Q: What surface does this antibody Fv cover on its target, a CHRD domain-containing protein from Bradyrhizobium?

Target: MSRLQGTYVNDNIGAKLVISQANDSNGQITAASISYNGHNYPATGHYHFKNSTGPTTVAVLTGLDDSTGYVALSLTAENQEFKRLKSFGGLVNFNAETIGIGGAFIRQ

Starting Fv: VH: QVQLVQSGAEVKKPGASVKVSCKAFGYTFTFYAIHWVRQAPGQGLEWVGWINPNSGKTNYAQKFQGRVTMTRDTSISTAYMELSRLRSDDTAVYYCARINPETQTFDIWGQGTMVTVSS VL: DIQMTQSPSSVSASVGDRVTIACRASESIDDFLNWYQQRPGKAPQLLIYADDILQSGVPSRFSGSGSGTDFTLTINSLQPEDFATYYCQQDYKSRLTFGGGTKLEIK

Predicted structure:
Amino acid sequence: MSRLQGTYVNDNIGAKLVISQANDSNGQITAASISYNGHNYPATGHYHFKNSTGPTTVAVLTGLDDSTGYVALSLTAENQEFKRLKSFGGLVNFNAETIGIGGAFIRQ
Amino acid sequence: QVQLVQSGAEVKKPGASVKVSCKAFGYTFTFYAIHWVRQAPGQGLEWVGWINPNSGKTNYAQKFQGRVTMTRDTSISTAYMELSRLRSDDTAVYYCARINPETQTFDIWGQGTMVTVSS
Amino acid sequence: DIQMTQSPSSVSASVGDRVTIACRASESIDDFLNWYQQRPGKAPQLLIYADDILQSGVPSRFSGSGSGTDFTLTINSLQPEDFATYYCQQDYKSRLTFGGGTKLEIK
């Protein structure tokens, strides 16, 4: 079970990330959800660790839902404790409106 | 034009309640959190709490827990902050502000509402 | 909650001076630190976010620096319009907190 799996909250903007299934051997996130302001987006993604001495993890998740819209979220972590994931950019779409999202997602 | 317009100044006695309104214009009201920040005369900024206008979920600063209630009416794009059991040290300008979810900053502020609690 | 401490509480300076304002967080907040400027009788306005990124339309004489717990706002070559109160604010965790403010006054 990957340590990346968990619940991460950015309460300041009303966002939440749940990573339910991730596989360290191939870098796949096969089950996740992104919530923004009450809108929920199922998502999948991929991630890379730096080599065995590198602290940085990079992940990208995307999702599309017929009733909600679409989402993309980039994430980094300074180490593999995953206490905090930082987004440099992301977006959410609802009813033809697309806005940017970002900030820190704090592990629960 | 994107803006937040607040209700007018209020004068209250200690022990009363006040309800300040914040009406949104020019954007999708339910898609952005609304935060409330107050400033006593000559003092600094103090965060009061926020409301998610879509779900109605709230989060309050510990200092205001039990005395503040934040609500909204999505049909008129309006957020409300009610502060009860008023004290003289609640005298302040109360601002509503919209969060920019990309930067986590307050990109739009209301004009402020002066609430005076007379002793 | 994360405590934000600003220093000094006030500064007297002249047009053309360089001013430095400090902000300290009670725990590490990475680069999740914003600076707001507030002129008398007005709502605050965003100046800098994410420690050192200038908001659109903010003059380049403003700069932010620091990381972790210690942050600095620098204003080079003060202009008359820069006499205001400056607040740092963390957005690392809910519940958001502001520093106590630094009032910049004309000497």

A: It covers a short helix at target Asp11 to Ile13, plus strands and loops carrying Tyr36, Asn37, Arg84, Lys86 and much of Phe94 to Ala104. Numbering runs sequentially along each chain, not by an antibody scheme. All structures and outcomes here are computed, not measured.

Q: What does heavy-chain P101M do?

A: Predicted affinity falls sharply. The proline rests against target Ile13, Tyr36 and Ile101 and shares a backbone hydrogen bond with Gly102. Methionine yields no reliable model of the complex, so a need for the ring's compact rigidity is only an inference.

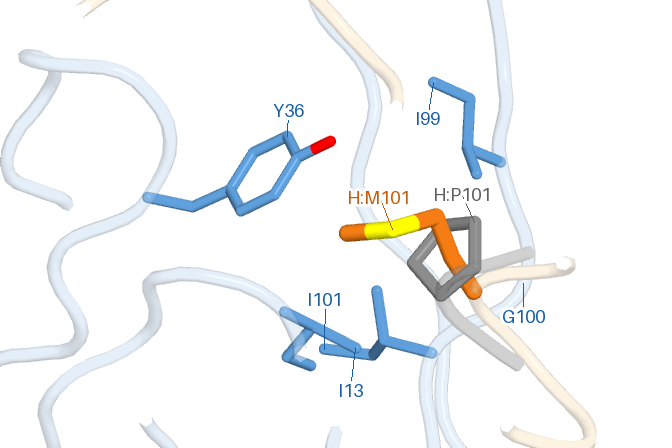
Heavy-chain P101M, old side chain gray and new orange, with target Ile13, Tyr36 and Ile99 to Ile101 in blue. The close-ups each come from a single predicted structure, whose polar contacts are dashed; only those that persist from model to model count as bonds in the text.

Q: And heavy-chain Y32F?

A: Predicted affinity holds steady. Either ring lies against target Ile99, so the hydroxyl seems dispensable in this setting. Tyrosine stays.

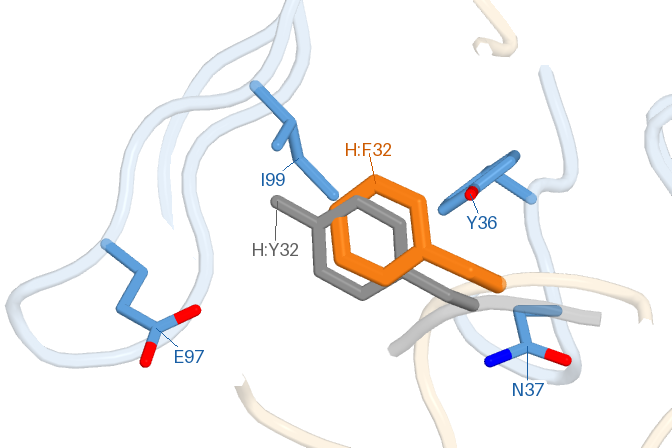
Heavy-chain Y32F near target Glu97 and Ile99.

Q: What about heavy-chain T30P with light-chain D30I?

A: There is a large fall in predicted affinity. The threonine's backbone hydrogen-bonds to target Asn37, while the aspartate forms a salt bridge with target Lys86. Proline could strain the loop and isoleucine lacks the charge, but the modelled complex is too uncertain to blame either.

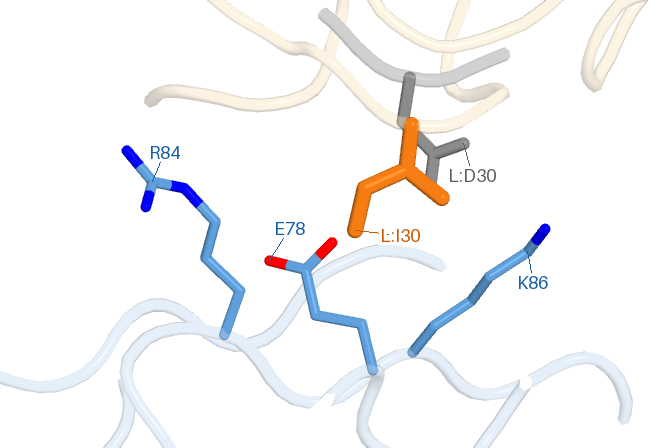
Light-chain D30I near target Glu78, Arg84 and Lys86.

Q: And heavy-chain T30L with light-chain D30R?

A: Again predicted affinity falls steeply, with no dependable structure. Arginine might suit nearby target Glu78, but it would also face positive Lys86. Both paired designs remove that salt bridge, though neither isolates its value.

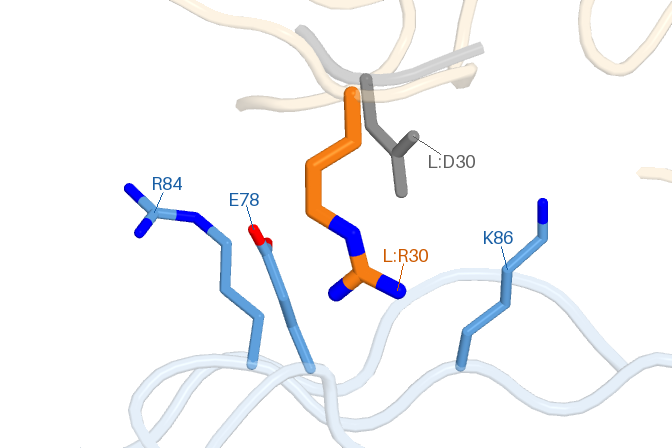
Light-chain D30R near target Glu78, Arg84 and Lys86.

Q: How does heavy-chain F31N fare?

A: Predicted affinity rises, making this the best design so far. Phenylalanine spreads across target Tyr36, His39, Val92, Phe94, Glu97 and Ile99. Asparagine keeps the Phe94 and Ile99 contacts and the backbone bond to Tyr36, adding hydrogen bonds to Asn95, Glu97 and, through its backbone, Asn37. Heavy-chain Tyr32 also replaces Thr28 in bonding to target Glu97. Satisfying this patch's polar rim apparently outweighs the lost packing.

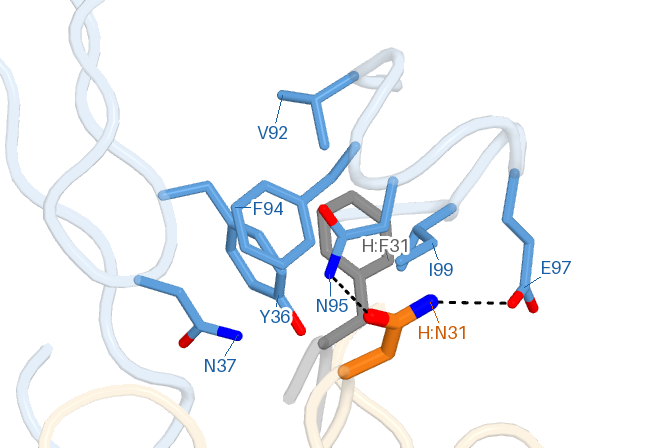
Heavy-chain F31N among target Tyr36, Phe94, Asn95, Glu97 and Ile99.

Q: With that carried forward, what does light-chain S94F do?

A: It lowers predicted affinity. Serine's backbone hydrogen bond to target Asn12 gives way to a ring against Asp11, probably a poor trade on such a polar surface.

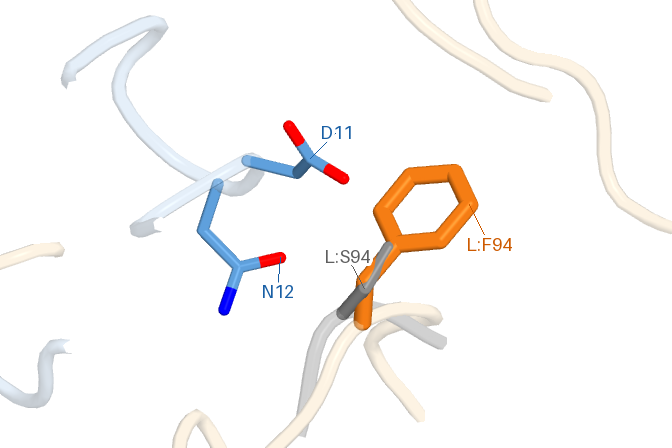
Light-chain S94F beside target Asp11 and Asn12.

Q: What about heavy-chain E102R with light-chain K93R?

A: Predicted affinity is essentially unchanged, and neither is kept. Like glutamate, heavy-chain Arg102 touches target Gly100 and bonds to it backbone to backbone, which may explain why charge reversal is tolerated. Light-chain Arg93 loses lysine's backbone bond to target Asn12.

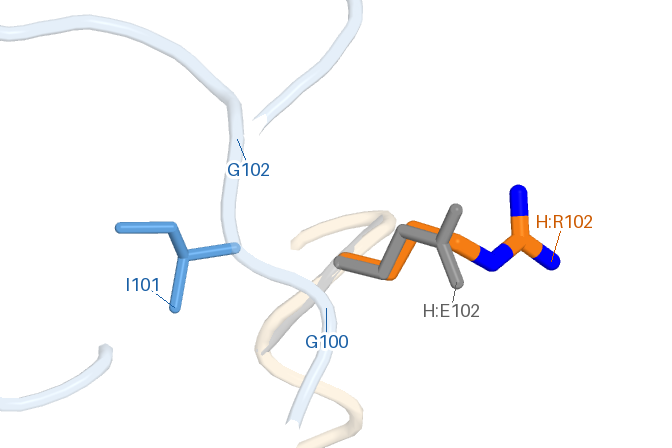
Heavy-chain E102R along target Gly100, Ile101 and Gly102.

Q: And light-chain Y92R?

A: Predicted affinity falls. Tyrosine both leans on target Arg84 and hydrogen-bonds to it. Arginine keeps the contact but loses the bond and brings two positive charges together, a likely penalty.

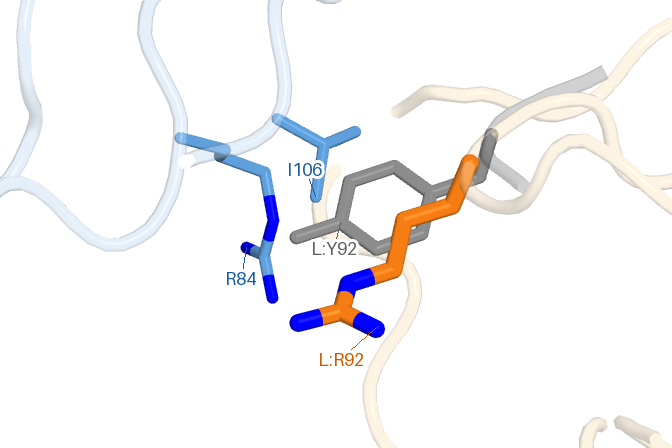
Light-chain Y92R near target Arg84 and Ile106.

Q: What if heavy-chain N31R accompanies light-chain Y92R?

A: The fall in predicted affinity is large. Heavy-chain Arg31 makes a salt bridge with target Glu97 but gives up the bonds to Asn95 and Asn37. Light-chain Arg92 leaves target Arg84 and only grazes Ile106. The new charge pairing seemingly cannot repay these losses.

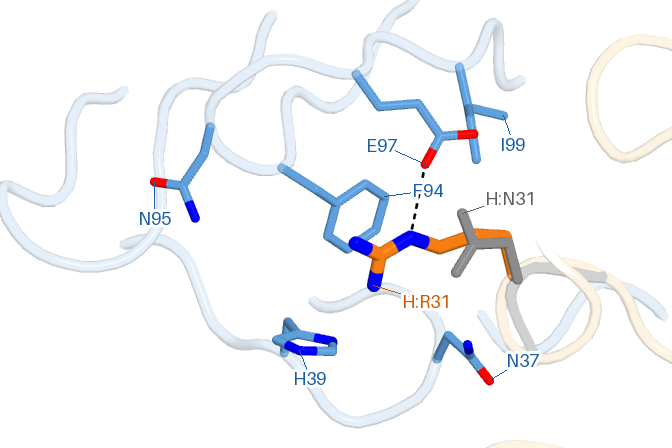
Heavy-chain N31R among target Asn37, Phe94, Asn95 and Glu97.

Q: What does light-chain K93S do?

A: Predicted affinity stays level, so lysine remains. The backbone bonds from light-chain positions 93 and 94 to target Asn12 disappear, suggesting that they are modest or offset by new packing elsewhere.

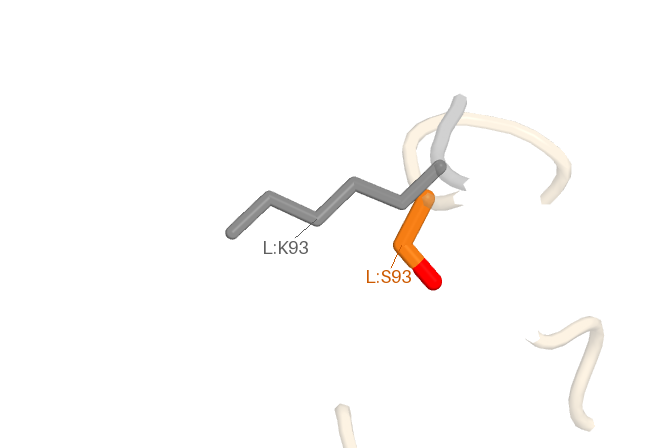
Light-chain K93S, with no target residue close enough to draw.

Q: How about heavy-chain A33F with light-chain K93T?

A: This pair raises predicted affinity, and both enter the best design so far. Alanine hardly reaches target Asn12, whereas phenylalanine covers Asn12, Ile13 and Gly14. Threonine loses lysine's backbone bond to target Asn12. Filling space beside the helix is the likelier benefit, although the substitutions arrive together.

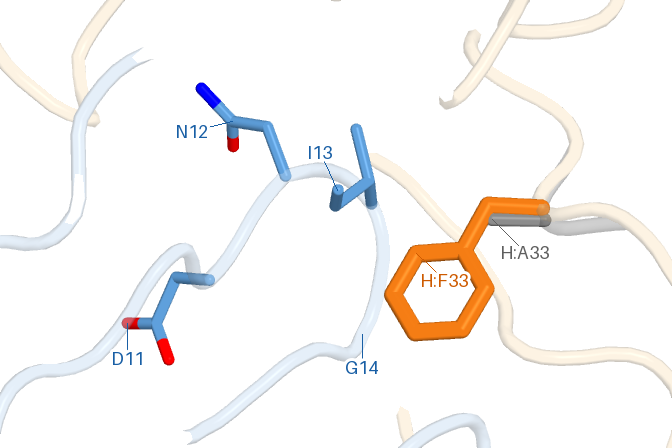
Heavy-chain A33F beside target Asp11 to Gly14.

Q: From there, what does light-chain D91S do?

A: Predicted affinity drops. Aspartate has no lasting target contact, and serine gains a backbone bond to target Asn12. However, heavy-chain His35 loses its hold on that same asparagine, and heavy-chain Trp50 comes off target Asp11. The aspartate may therefore help organize the site indirectly.

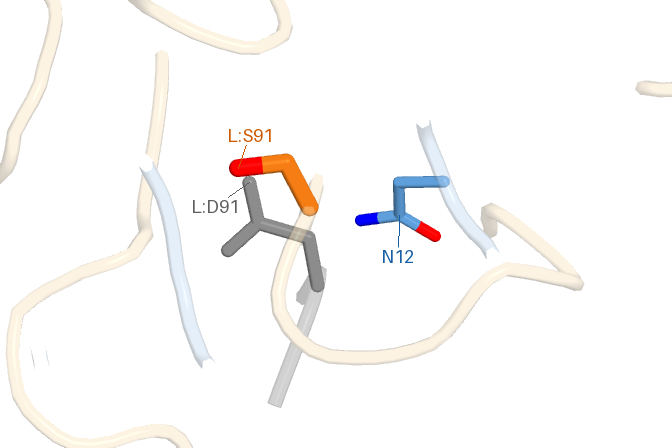
Light-chain D91S beside target Asn12.

Q: And heavy-chain N100D with light-chain Y92L?

A: That design falls in predicted affinity. Aspartate loses asparagine's faint contact with target Ile13, while leucine touches target Arg84 without tyrosine's hydrogen bonds. Heavy-chain His35 and Trp50 again lose helix contacts. This pair alone cannot show which substitution is responsible.

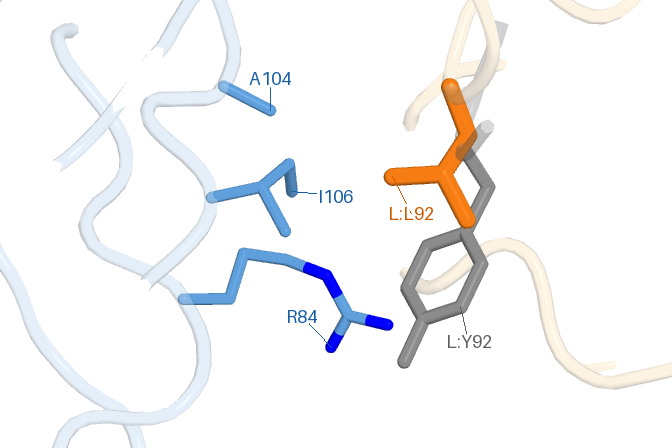
Light-chain Y92L near target Arg84, Ala104 and Ile106.

Q: What happens with heavy-chain F33G?

A: Predicted affinity falls. Glycine gives up the ring's coverage of target Asn12, Ile13 and Gly14. This supports a contribution from phenylalanine, though glycine may also loosen the loop.

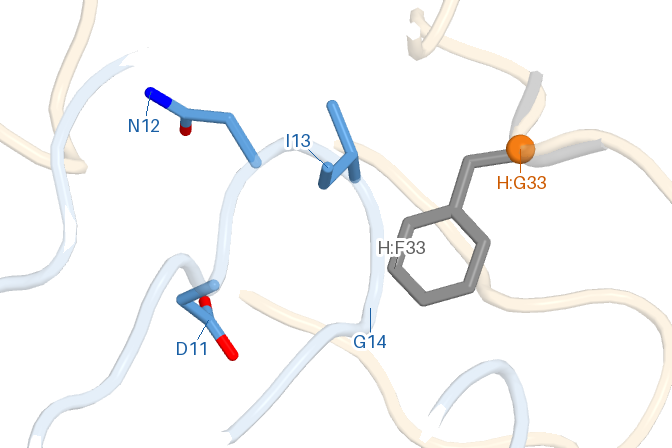
Heavy-chain F33G beside target Asp11 to Gly14.

Q: What about heavy-chain I99V with light-chain Y92W?

A: The result is lower predicted affinity. The shorter valine loses isoleucine's contact with target Ile13, and tryptophan lies against target Arg84 without tyrosine's hydrogen bonds. Heavy-chain His35 and Trp50 lose helix contacts here too. Either substitution could be the cause.

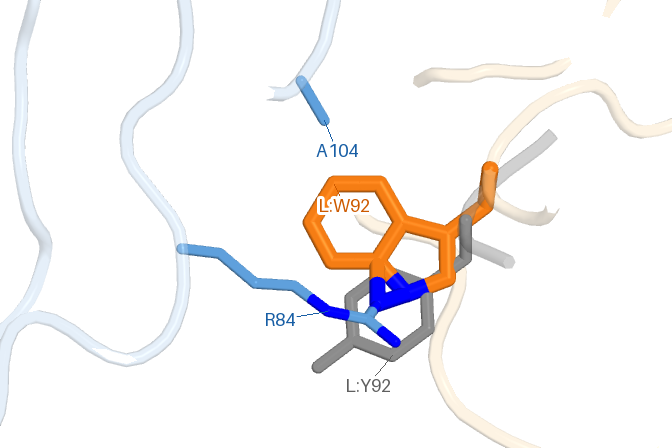
Light-chain Y92W near target Arg84 and Ala104.

Q: And heavy-chain T105S with light-chain Y92L?

A: Predicted affinity is about the same, and neither is kept. Heavy-chain position 105 makes no stable target contact either way. Leucine again loses the hydrogen bonds to target Arg84, but light-chain Asp30 gains a salt bridge to it, perhaps compensating. Leucine can thus be tolerated, which casts suspicion on heavy-chain N100D in the earlier pair.

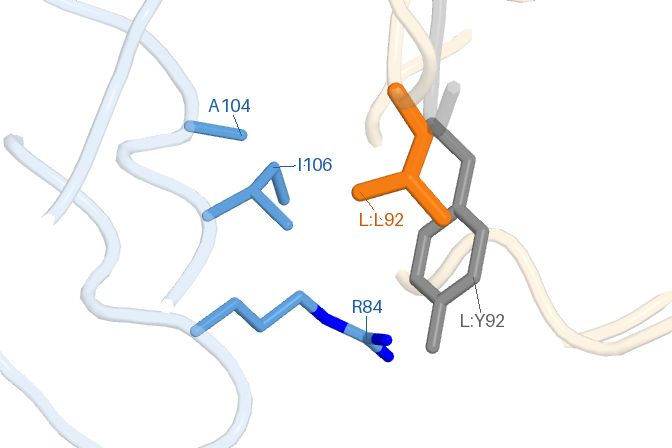
Light-chain Y92L near target Arg84, Ala104 and Ile106.

Q: Which design is best overall?

A: The one with heavy-chain F31N/A33F and light-chain K93T. Its interface is confidently modelled, and its predicted affinity is far above the starting design's.

Its sequence: VH: QVQLVQSGAEVKKPGASVKVSCKAFGYTFTNYFIHWVRQAPGQGLEWVGWINPNSGKTNYAQKFQGRVTMTRDTSISTAYMELSRLRSDDTAVYYCARINPETQTFDIWGQGTMVTVSS VL: DIQMTQSPSSVSASVGDRVTIACRASESIDDFLNWYQQRPGKAPQLLIYADDILQSGVPSRFSGSGSGTDFTLTINSLQPEDFATYYCQQDYTSRLTFGGGTKLEIK

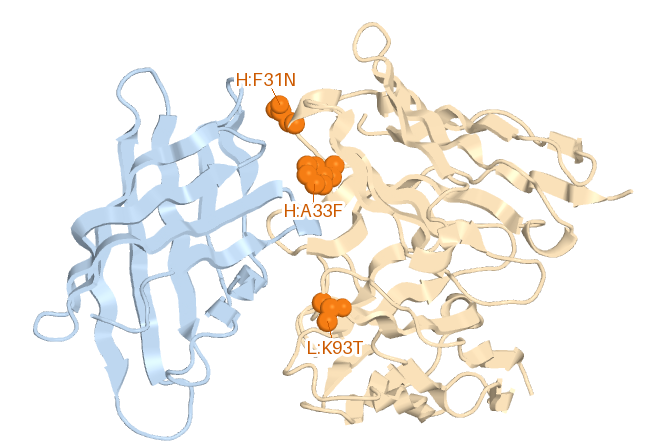
The final complex, target pale blue and binder pale orange, with substituted side chains as orange spheres.

Q: So what does this target want from a binder?

A: On the heavy chain, the predictions favor a small hydrogen-bonding side chain at position 31 for target Asn95 and Glu97, an aromatic ring at 33 against the helix, and proline at 101 in the hydrophobic patch around target Ile13. They also favor preserving heavy-chain His35 and Trp50 contacts with the helix.

On the light chain, they favor keeping the aspartates facing target Lys86, along with Asp91 and an uncharged partner for target Arg84, such as tyrosine, at 92. Light-chain position 93 and heavy-chain position 102 appear tolerant. The predictions disfavor positive charge beside target Arg84, a bulky ring at light-chain position 94, and replacing heavy-chain Thr30 and light-chain Asp30 together.